# Changing a minibinder against a bacterial cyclic nucleotide-binding protein

Target, a bacterial cyclic nucleotide-binding protein: MSLNEEVELLRSIPLFAKIEPSKLKLLAFTSERLAFQEGQSLFQQGDMGDAAYLVMDGTADVIIEGPDGGKLTVAQIGRDAFVGEIAILCDIPRTATITATAKLDTLRISKDLFFRLVNEFPTMAVEIMRELAKRQEQTNQQLTEANRRLRELENGGG

Starting minibinder: MTERERRLAEFLERASPIFEEFPPIKLRRALAAAGLGGTSDAAVEAEVQRQLRIFKQSVIEDALQ

Structure prediction before any mutation:
């Protein structure tokens, strides 16, 4: 994949969509390309994380272990997915396991690189904060709908 | 100097320290994984400077188009 193709893929991700191409080139040159084979995990739930990953190609499962020890695939991700950002933004352990379901080509963006970039280019930080706020609102809407549906099932079942 | 040229120069001045900080880190990680952790600091720095020149040329070429 050429540098220009990497930049266009980065621009396809909402977090990076409004960031200028020169900054995306800087990100591409300073980040690490990593490939994972089918069955390999990018990271496991509970691990301490020091990077986020952009999926350049391939597919993976998002897997969460519940309190009862049961594992549940809660999402499938592919090209354009950006994962692992919560752990580096919030300094908490990985919230899910990501396991490749086909050969997975990624761009690894370290925590230190990410924060160095947003510190140097504050407009990046503003655009990222706007995108995170949009994601939070979408989650709030999903939670509201799930609660409404649970109340309907309780009333309908009751 | 045009406003575009000024913004380009300012960007490159601000980007160069970041470029010099992080490519050495990823290069050292790759060398260690290959069993080449003994590669000299000078050799790593030379490669980082080569990559920085490529980066700068690419950014300048985009700005001139």
């Amino acid at each position: 994949m050429s540098l220009n193709e990497e930049v266009e893929l980065l621009r396809s991700i909402p977090l990076f969509a409004k960031i200028e191409p020169s900054k995306l080139k800087l990100l591409a040159f300073t980040s690490e390309r990593l490939a994972f084979q089918e069955g390999q995990s990018l990271f496991q739930q509970g691990d301490m994380g020091d990077a986020a990953y952009l999926v350049m190609d391939g597919t993976a499962d998002v897997i969460i272990e519940g309190p009862d020890g049961g594992k549940l695939t809660v999402a499938q991700i592919g090209r354009d997915a950006f994962v692992g950002e919560i752990a580096i933004l919030c300094d908490i352990p990985r919230t899910a396991t990501i396991t490749a379901t086909a050969k997975l080509d990624t761009l690894r963006i370290s925590k230190d690189l990410f924060f160095r970039l947003v510190n140097e280019f504050p407009t990046m930080a503003v655009e990222i904060m706007r995108e995170l706020a949009k994601r939070q609102e979408q989650t709030n809407q999903q939670l509201t709908e799930a609660n409404r549906r649970l109340r309907e099932l309780e009333n309908g079942g009751g | 100097m045009t406003e575009r040229e000024r913004r380009l120069a300012e960007f490159l001045e601000r980007a160069s320290p970041i470029f010099e900080e992080f490519p050495p880190i990823k290069l050292r990680r790759a060398l260690a994984a290959a069993g080449l952790g003994g590669t000299s600091d000078a050799a790593v720095e030379a490669e980082v400077q080569r990559q920085l020149r490529i980066f700068k040329q690419s950014v300048i070429e985009d700005a001139l188009q």

Nothing was tested in the laboratory, so all structures and binding outcomes here are computed predictions.

## Phe22Leu

The starting binder served as the reference, meaning the best design so far. Its Phe22, in the first helix, lay against the target's Thr30, Asp112, Leu113 and Arg116. In the predictions, Phe22Leu appeared to compromise binding severely. No reliable bound arrangement emerged, perhaps because leucine could not fill the space of the broad ring.

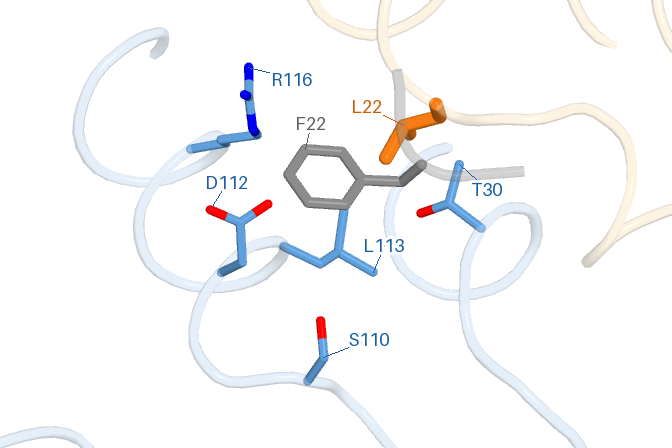
Phe22Leu beside target Thr30, Asp112, Leu113 and Arg116, with the old side chain gray, the new one orange and target residues blue. Throughout, dashed lines are the polar contacts of just the one model drawn; the text follows the consensus of the predictions, so the two can differ.

## Arg14Ser/Ala15Leu

Binder Arg14 touched the target's Phe121 and made a salt bridge and backbone hydrogen bond with Glu120, while binder Ala15 met target Leu26. With both changes, the predicted hold loosened sharply. The binder's placement became uncertain; lost arginine contacts or crowding by leucine could have been responsible.

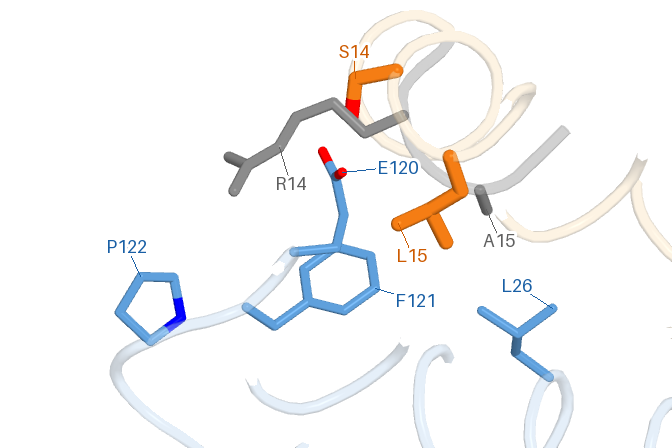
Arg14Ser/Ala15Leu laid onto the earlier design's pose, near target Leu26, Glu120 and Phe121.

## Phe11Glu/Gly38Arg

Binder Phe11 rested on the target's Ser22, Lys23 and Phe121, whereas Gly38, in a binder loop, had no lasting target contact. Predicted binding deteriorated versus the reference. The complex was too uncertain to interpret, and the paired changes could not be separated.

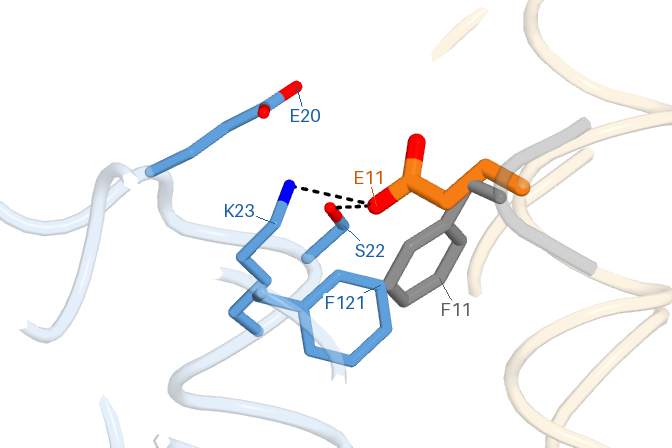
Phe11Glu near target Glu20, Ser22, Lys23 and Phe121.

## Phe11Asp

Here a short, acidic side chain replaced the same ring beside target Lys23 and Phe121. Phe11Asp appeared to weaken modelled binding. No dependable pose was found, suggesting that this version of the binder relied on the ring's nonpolar contact.

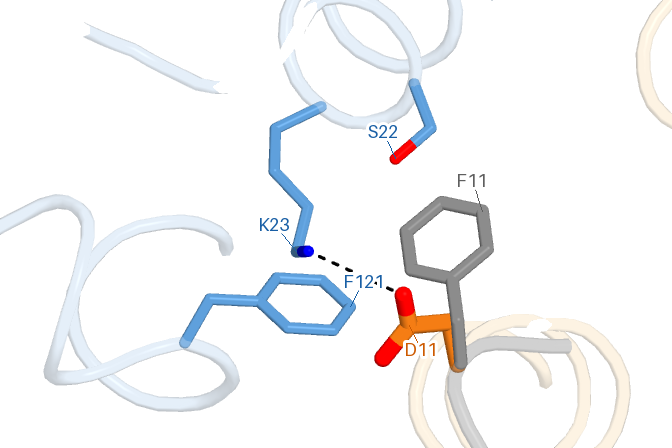
Phe11Asp near target Ser22, Lys23 and Phe121.

## Phe11Glu

Glutamate next replaced that ring without an accompanying loop change. With Phe11Glu alone, the predicted hold loosened greatly. The pose was again unresolved. Gly38Arg may have softened the earlier loss, though no contacts showed how.

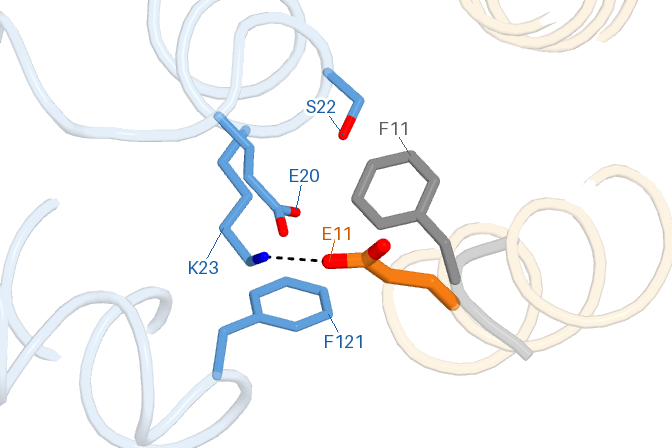
Phe11Glu beside target Glu20, Ser22, Lys23 and Phe121.

## Phe11Ala/Ala15Ser

This design removed the binder's Phe11 ring and added a hydroxyl to its Ala15, which touched target Leu26. Predicted binding fell far below the reference. The binder could not be placed reliably, possibly because both changes reduced its hydrophobic character at the interface.

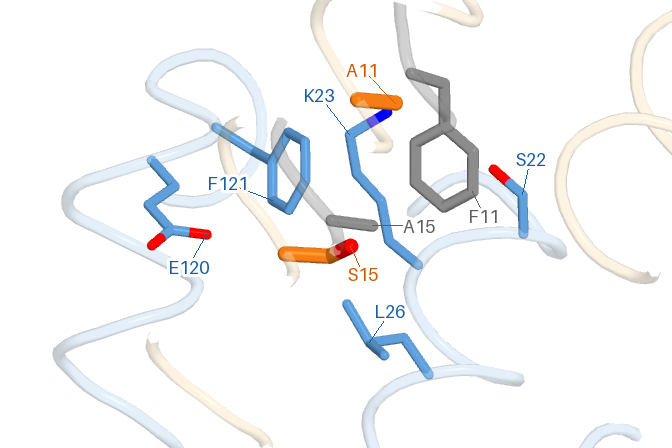
Phe11Ala/Ala15Ser near target Ser22, Lys23, Leu26 and Phe121.

## Ala30Gln

Ala30, in the binder's first helix, made no persistent contact with the target. Ala30Gln appeared to boost predicted binding. The glutamine made none either, so contacts did not explain the gain. This design became the reference.

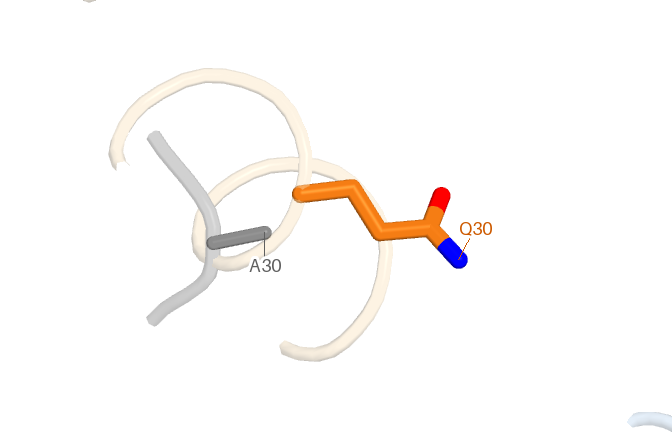
Ala30Gln, with no target residue close enough to be drawn.

## Phe11Asp/Pro23Tyr

Binder Phe11 had lain against target Ser22, Lys23 and Phe121, and binder Pro23 against target Thr30. With this pair, the predicted hold tightened greatly, and both changes were carried forward.

Asp11 formed a salt bridge with target Lys23, although it also approached the like-charged Glu20. Tyr23 met target Phe29. Elsewhere, binder Lys26 gained contact with target Thr30, and binder Ala15 left target Leu26. Replacing proline may have steadied the helix, since proline lacks a backbone hydrogen-bond donor. Phe11Asp alone had hurt the starting design, but Pro23Tyr was never tried alone, so the gain belongs to the pair.

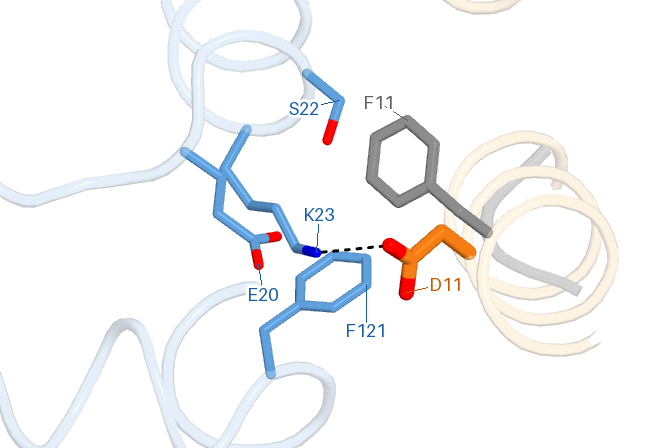
Phe11Asp near target Glu20, Ser22, Lys23 and Phe121.

## Val48Thr

Val48, in the binder's second helix, had no regular contact with the target. With threonine there, predicted binding improved over the reference, and the change was kept. Thr48 also stayed clear, but binder Phe19, Arg29 and Gln30 gained contacts with target Thr30, Arg108 and Glu32, respectively. A small shift in the binder's fit may have been responsible.

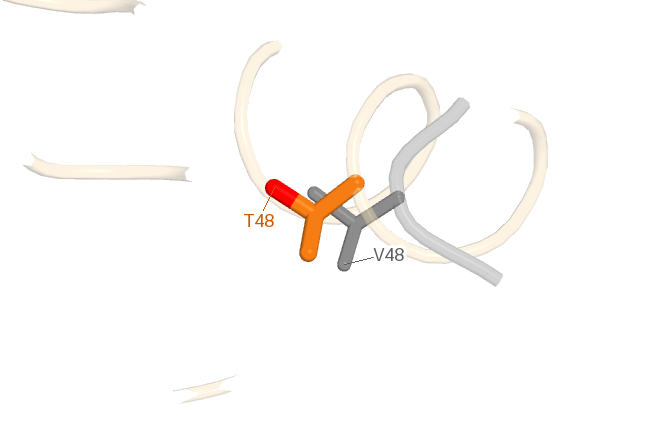
Val48Thr, with no target residue near enough to be shown.

## Phe19Trp

Binder Phe19 sat against the target's Leu26, Phe29 and Thr30. Phe19Trp appeared to compromise predicted binding badly. Tryptophan kept those partners, but binder Ile54 lost target Phe29. The larger ring probably disturbed the way the binder's helices jointly covered this patch.

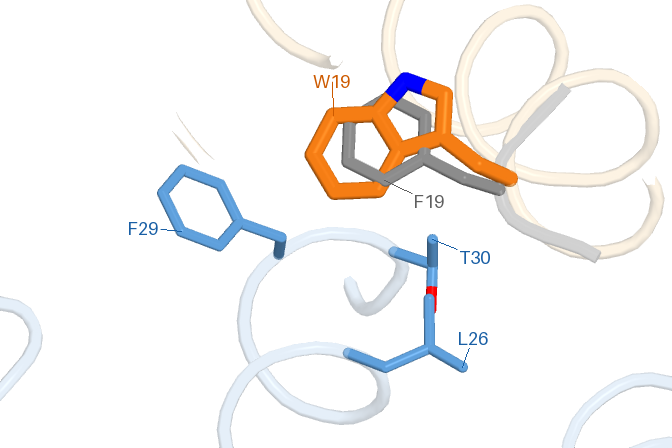
Phe19Trp against target Leu26, Phe29 and Thr30.

## Asp11Glu

Binder Asp11 paired with target Lys23, close to Glu20. With Asp11Glu, the predicted hold was essentially unchanged, and the reference stayed. Glutamate retained the salt bridge and added a hydrogen bond to target Ser22, while binder Phe19 lost target Thr30. These differences may have offset one another.

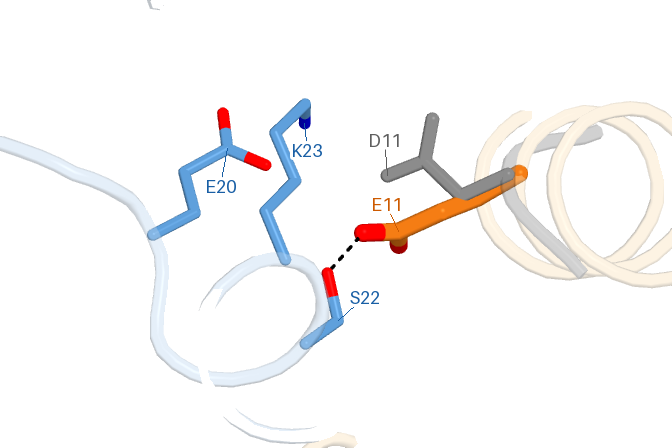
Asp11Glu near target Glu20, Ser22 and Lys23.

## Gln51Met

Gln51, in the binder's second helix, only grazed target Phe29. With methionine there, predicted binding held steady, and the change was not kept. Met51 settled against the ring, but binder Phe19, Ile54 and Phe55 already covered it, perhaps leaving little to gain.

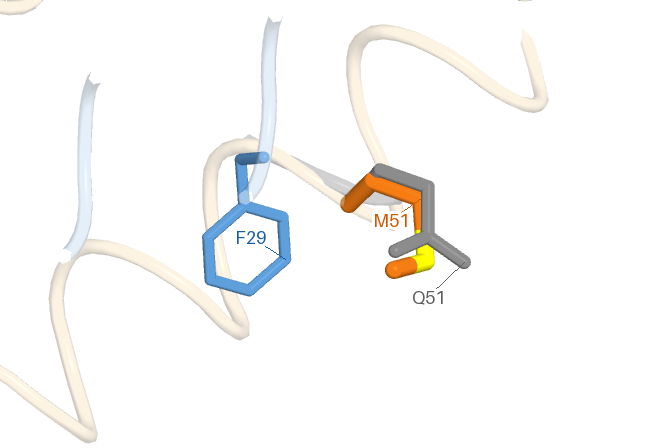
Gln51Met beside target Phe29.

## Ile18Trp

Binder Ile18 nestled among target Leu26, Arg116, Leu117, Glu120 and Phe121. Ile18Trp appeared to weaken predicted binding. Tryptophan reached target Lys23 but lost Phe121, and binder Arg14 lost its backbone hydrogen bond to target Glu120 and its packing there and on Phe121. The site probably could not accommodate such bulk.

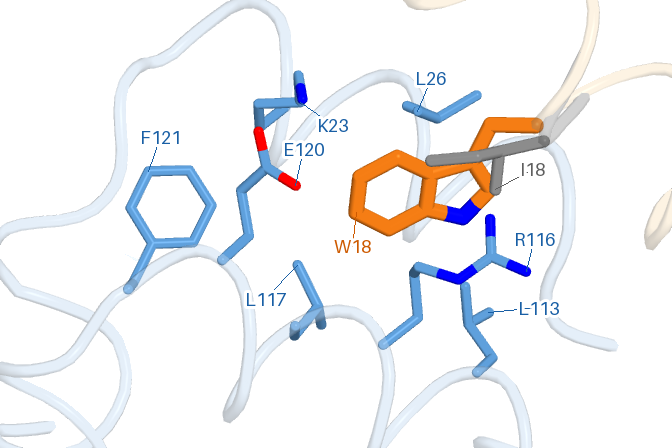
Ile18Trp among target Lys23, Leu26, Arg116, Leu117, Glu120 and Phe121.

## Arg14Ala

Binder Arg14 had its salt bridge and hydrogen bond to target Glu120 and also touched Phe121. With Arg14Ala, the predicted hold stayed about the same, so the reference remained. Alanine still touched both residues, suggesting that the polar bonds contributed little. This cast suspicion on Ala15Leu in the earlier Arg14Ser/Ala15Leu design, although the background and replacement differed.

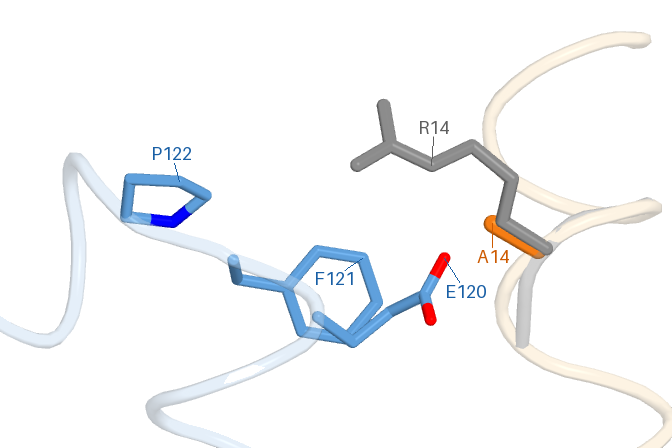
Arg14Ala near target Glu120, Phe121 and Pro122.

## Ile18Leu/Phe55Arg

Binder Ile18 occupied the site around target Leu117, while Phe55, in the second helix, covered target Lys25, Leu26 and Phe29. Predicted binding deteriorated steeply versus the reference. No trustworthy pose remained. Arginine would plausibly clash with Lys25's charge and suit the nonpolar patch poorly, but leucine's different branching may also have mattered.

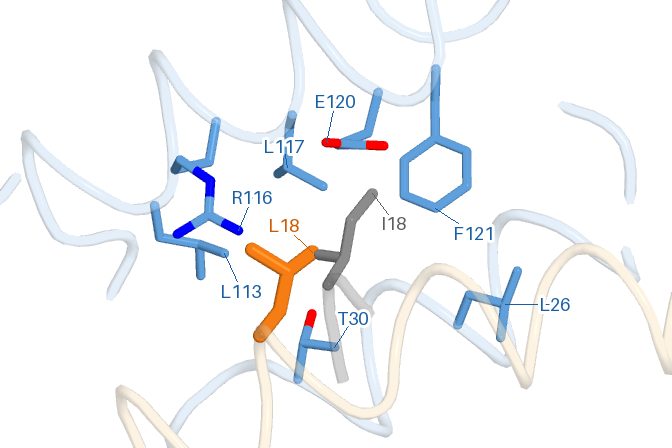
Ile18Leu near target Leu26, Arg116, Leu117, Glu120 and Phe121.

## Phe55Asn

This design changed only the binder ring covering target Lys25, Leu26 and Phe29. Phe55Asn appeared to compromise modelled binding severely. Asparagine retained contact with Phe29 alone, and was probably too short and polar to cover the patch.

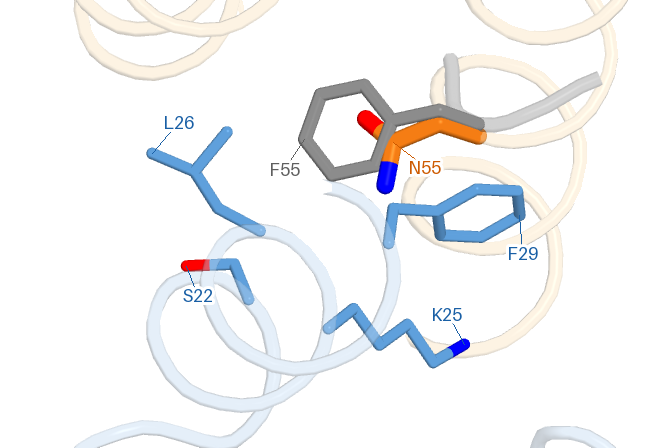
Phe55Asn near target Lys25, Leu26 and Phe29.

## Asp11Arg

This change reversed the charge of binder Asp11, the partner of target Lys23. With Asp11Arg, the predicted hold barely moved, and the reference stayed. Arginine formed a salt bridge with target Glu20 instead and touched Ser22, while binder Arg14 and Phe19 lost some packing. Having both charges nearby on the target probably let either sign find a partner.

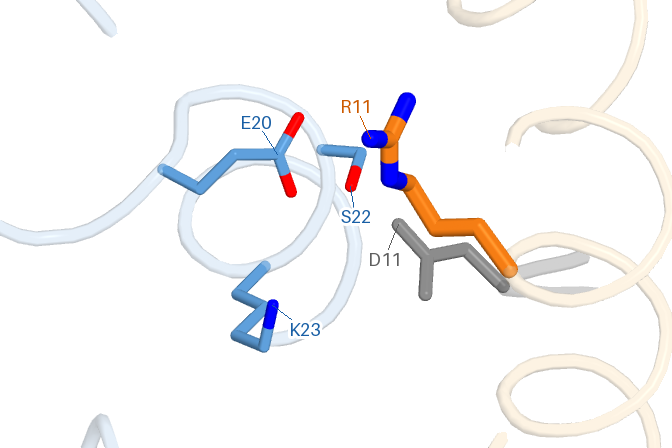
Asp11Arg near target Glu20, Ser22 and Lys23.

## Arg14Lys

Lysine preserved the charge of binder Arg14, which bonded to target Glu120 and touched Phe121. Predicted binding held steady, and the change was not adopted. Lys14 touched both residues without the salt bridge or hydrogen bond, again suggesting that those bonds were dispensable.

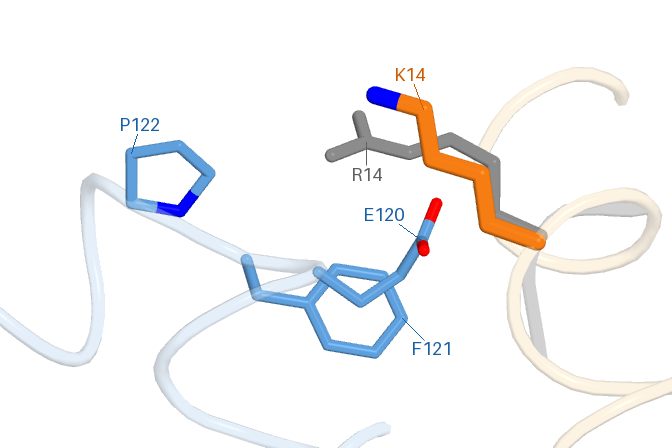
Arg14Lys near target Glu120, Phe121 and Pro122.

## The best design

The best design carried Phe11Asp/Pro23Tyr/Ala30Gln/Val48Thr. It had a confidently modelled interface and was predicted to bind far better than the start, although Tyr23 was no longer among its steady target contacts.

Final sequence: MTERERRLAEDLERASPIFEEFYPIKLRRQLAAAGLGGTSDAAVEAETQRQLRIFKQSVIEDALQ

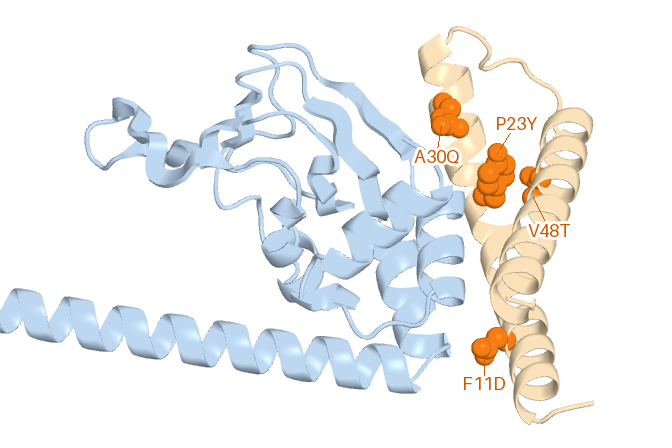
The final complex, with the target pale blue, the binder pale orange and side chains that differ from the start shown as orange spheres.

## What this target wants from a binder

The predictions favor a closely fitted hydrophobic core. Binder Phe19 and Phe55 covered the target's Leu26 and Phe29, Phe22 lay over Thr30 and Leu113, and Ile18 fitted beside Leu117 and Phe121. They favor keeping these three phenylalanines and the medium-sized aliphatic side chain at 18. Ala15 is also safest left alone, though it was only changed in pairs.

Around that core, binder Glu21, Arg29 and Asp62 formed salt bridges with target Arg116, Glu32 and Lys25, respectively, but their importance went untested. Binder position 14 tolerated alanine or lysine, and 51 tolerated methionine. Position 11 accepted either charge once Tyr23 and the other retained changes were present. The predictions favor keeping Asp11 and Tyr23 together, along with Gln30 and Thr48, whose benefits may be indirect.

They disfavor tryptophan at binder position 18 or 19, shrinking Phe22, putting a polar residue at 55, and removing Phe11 from the starting binder without a compensating change.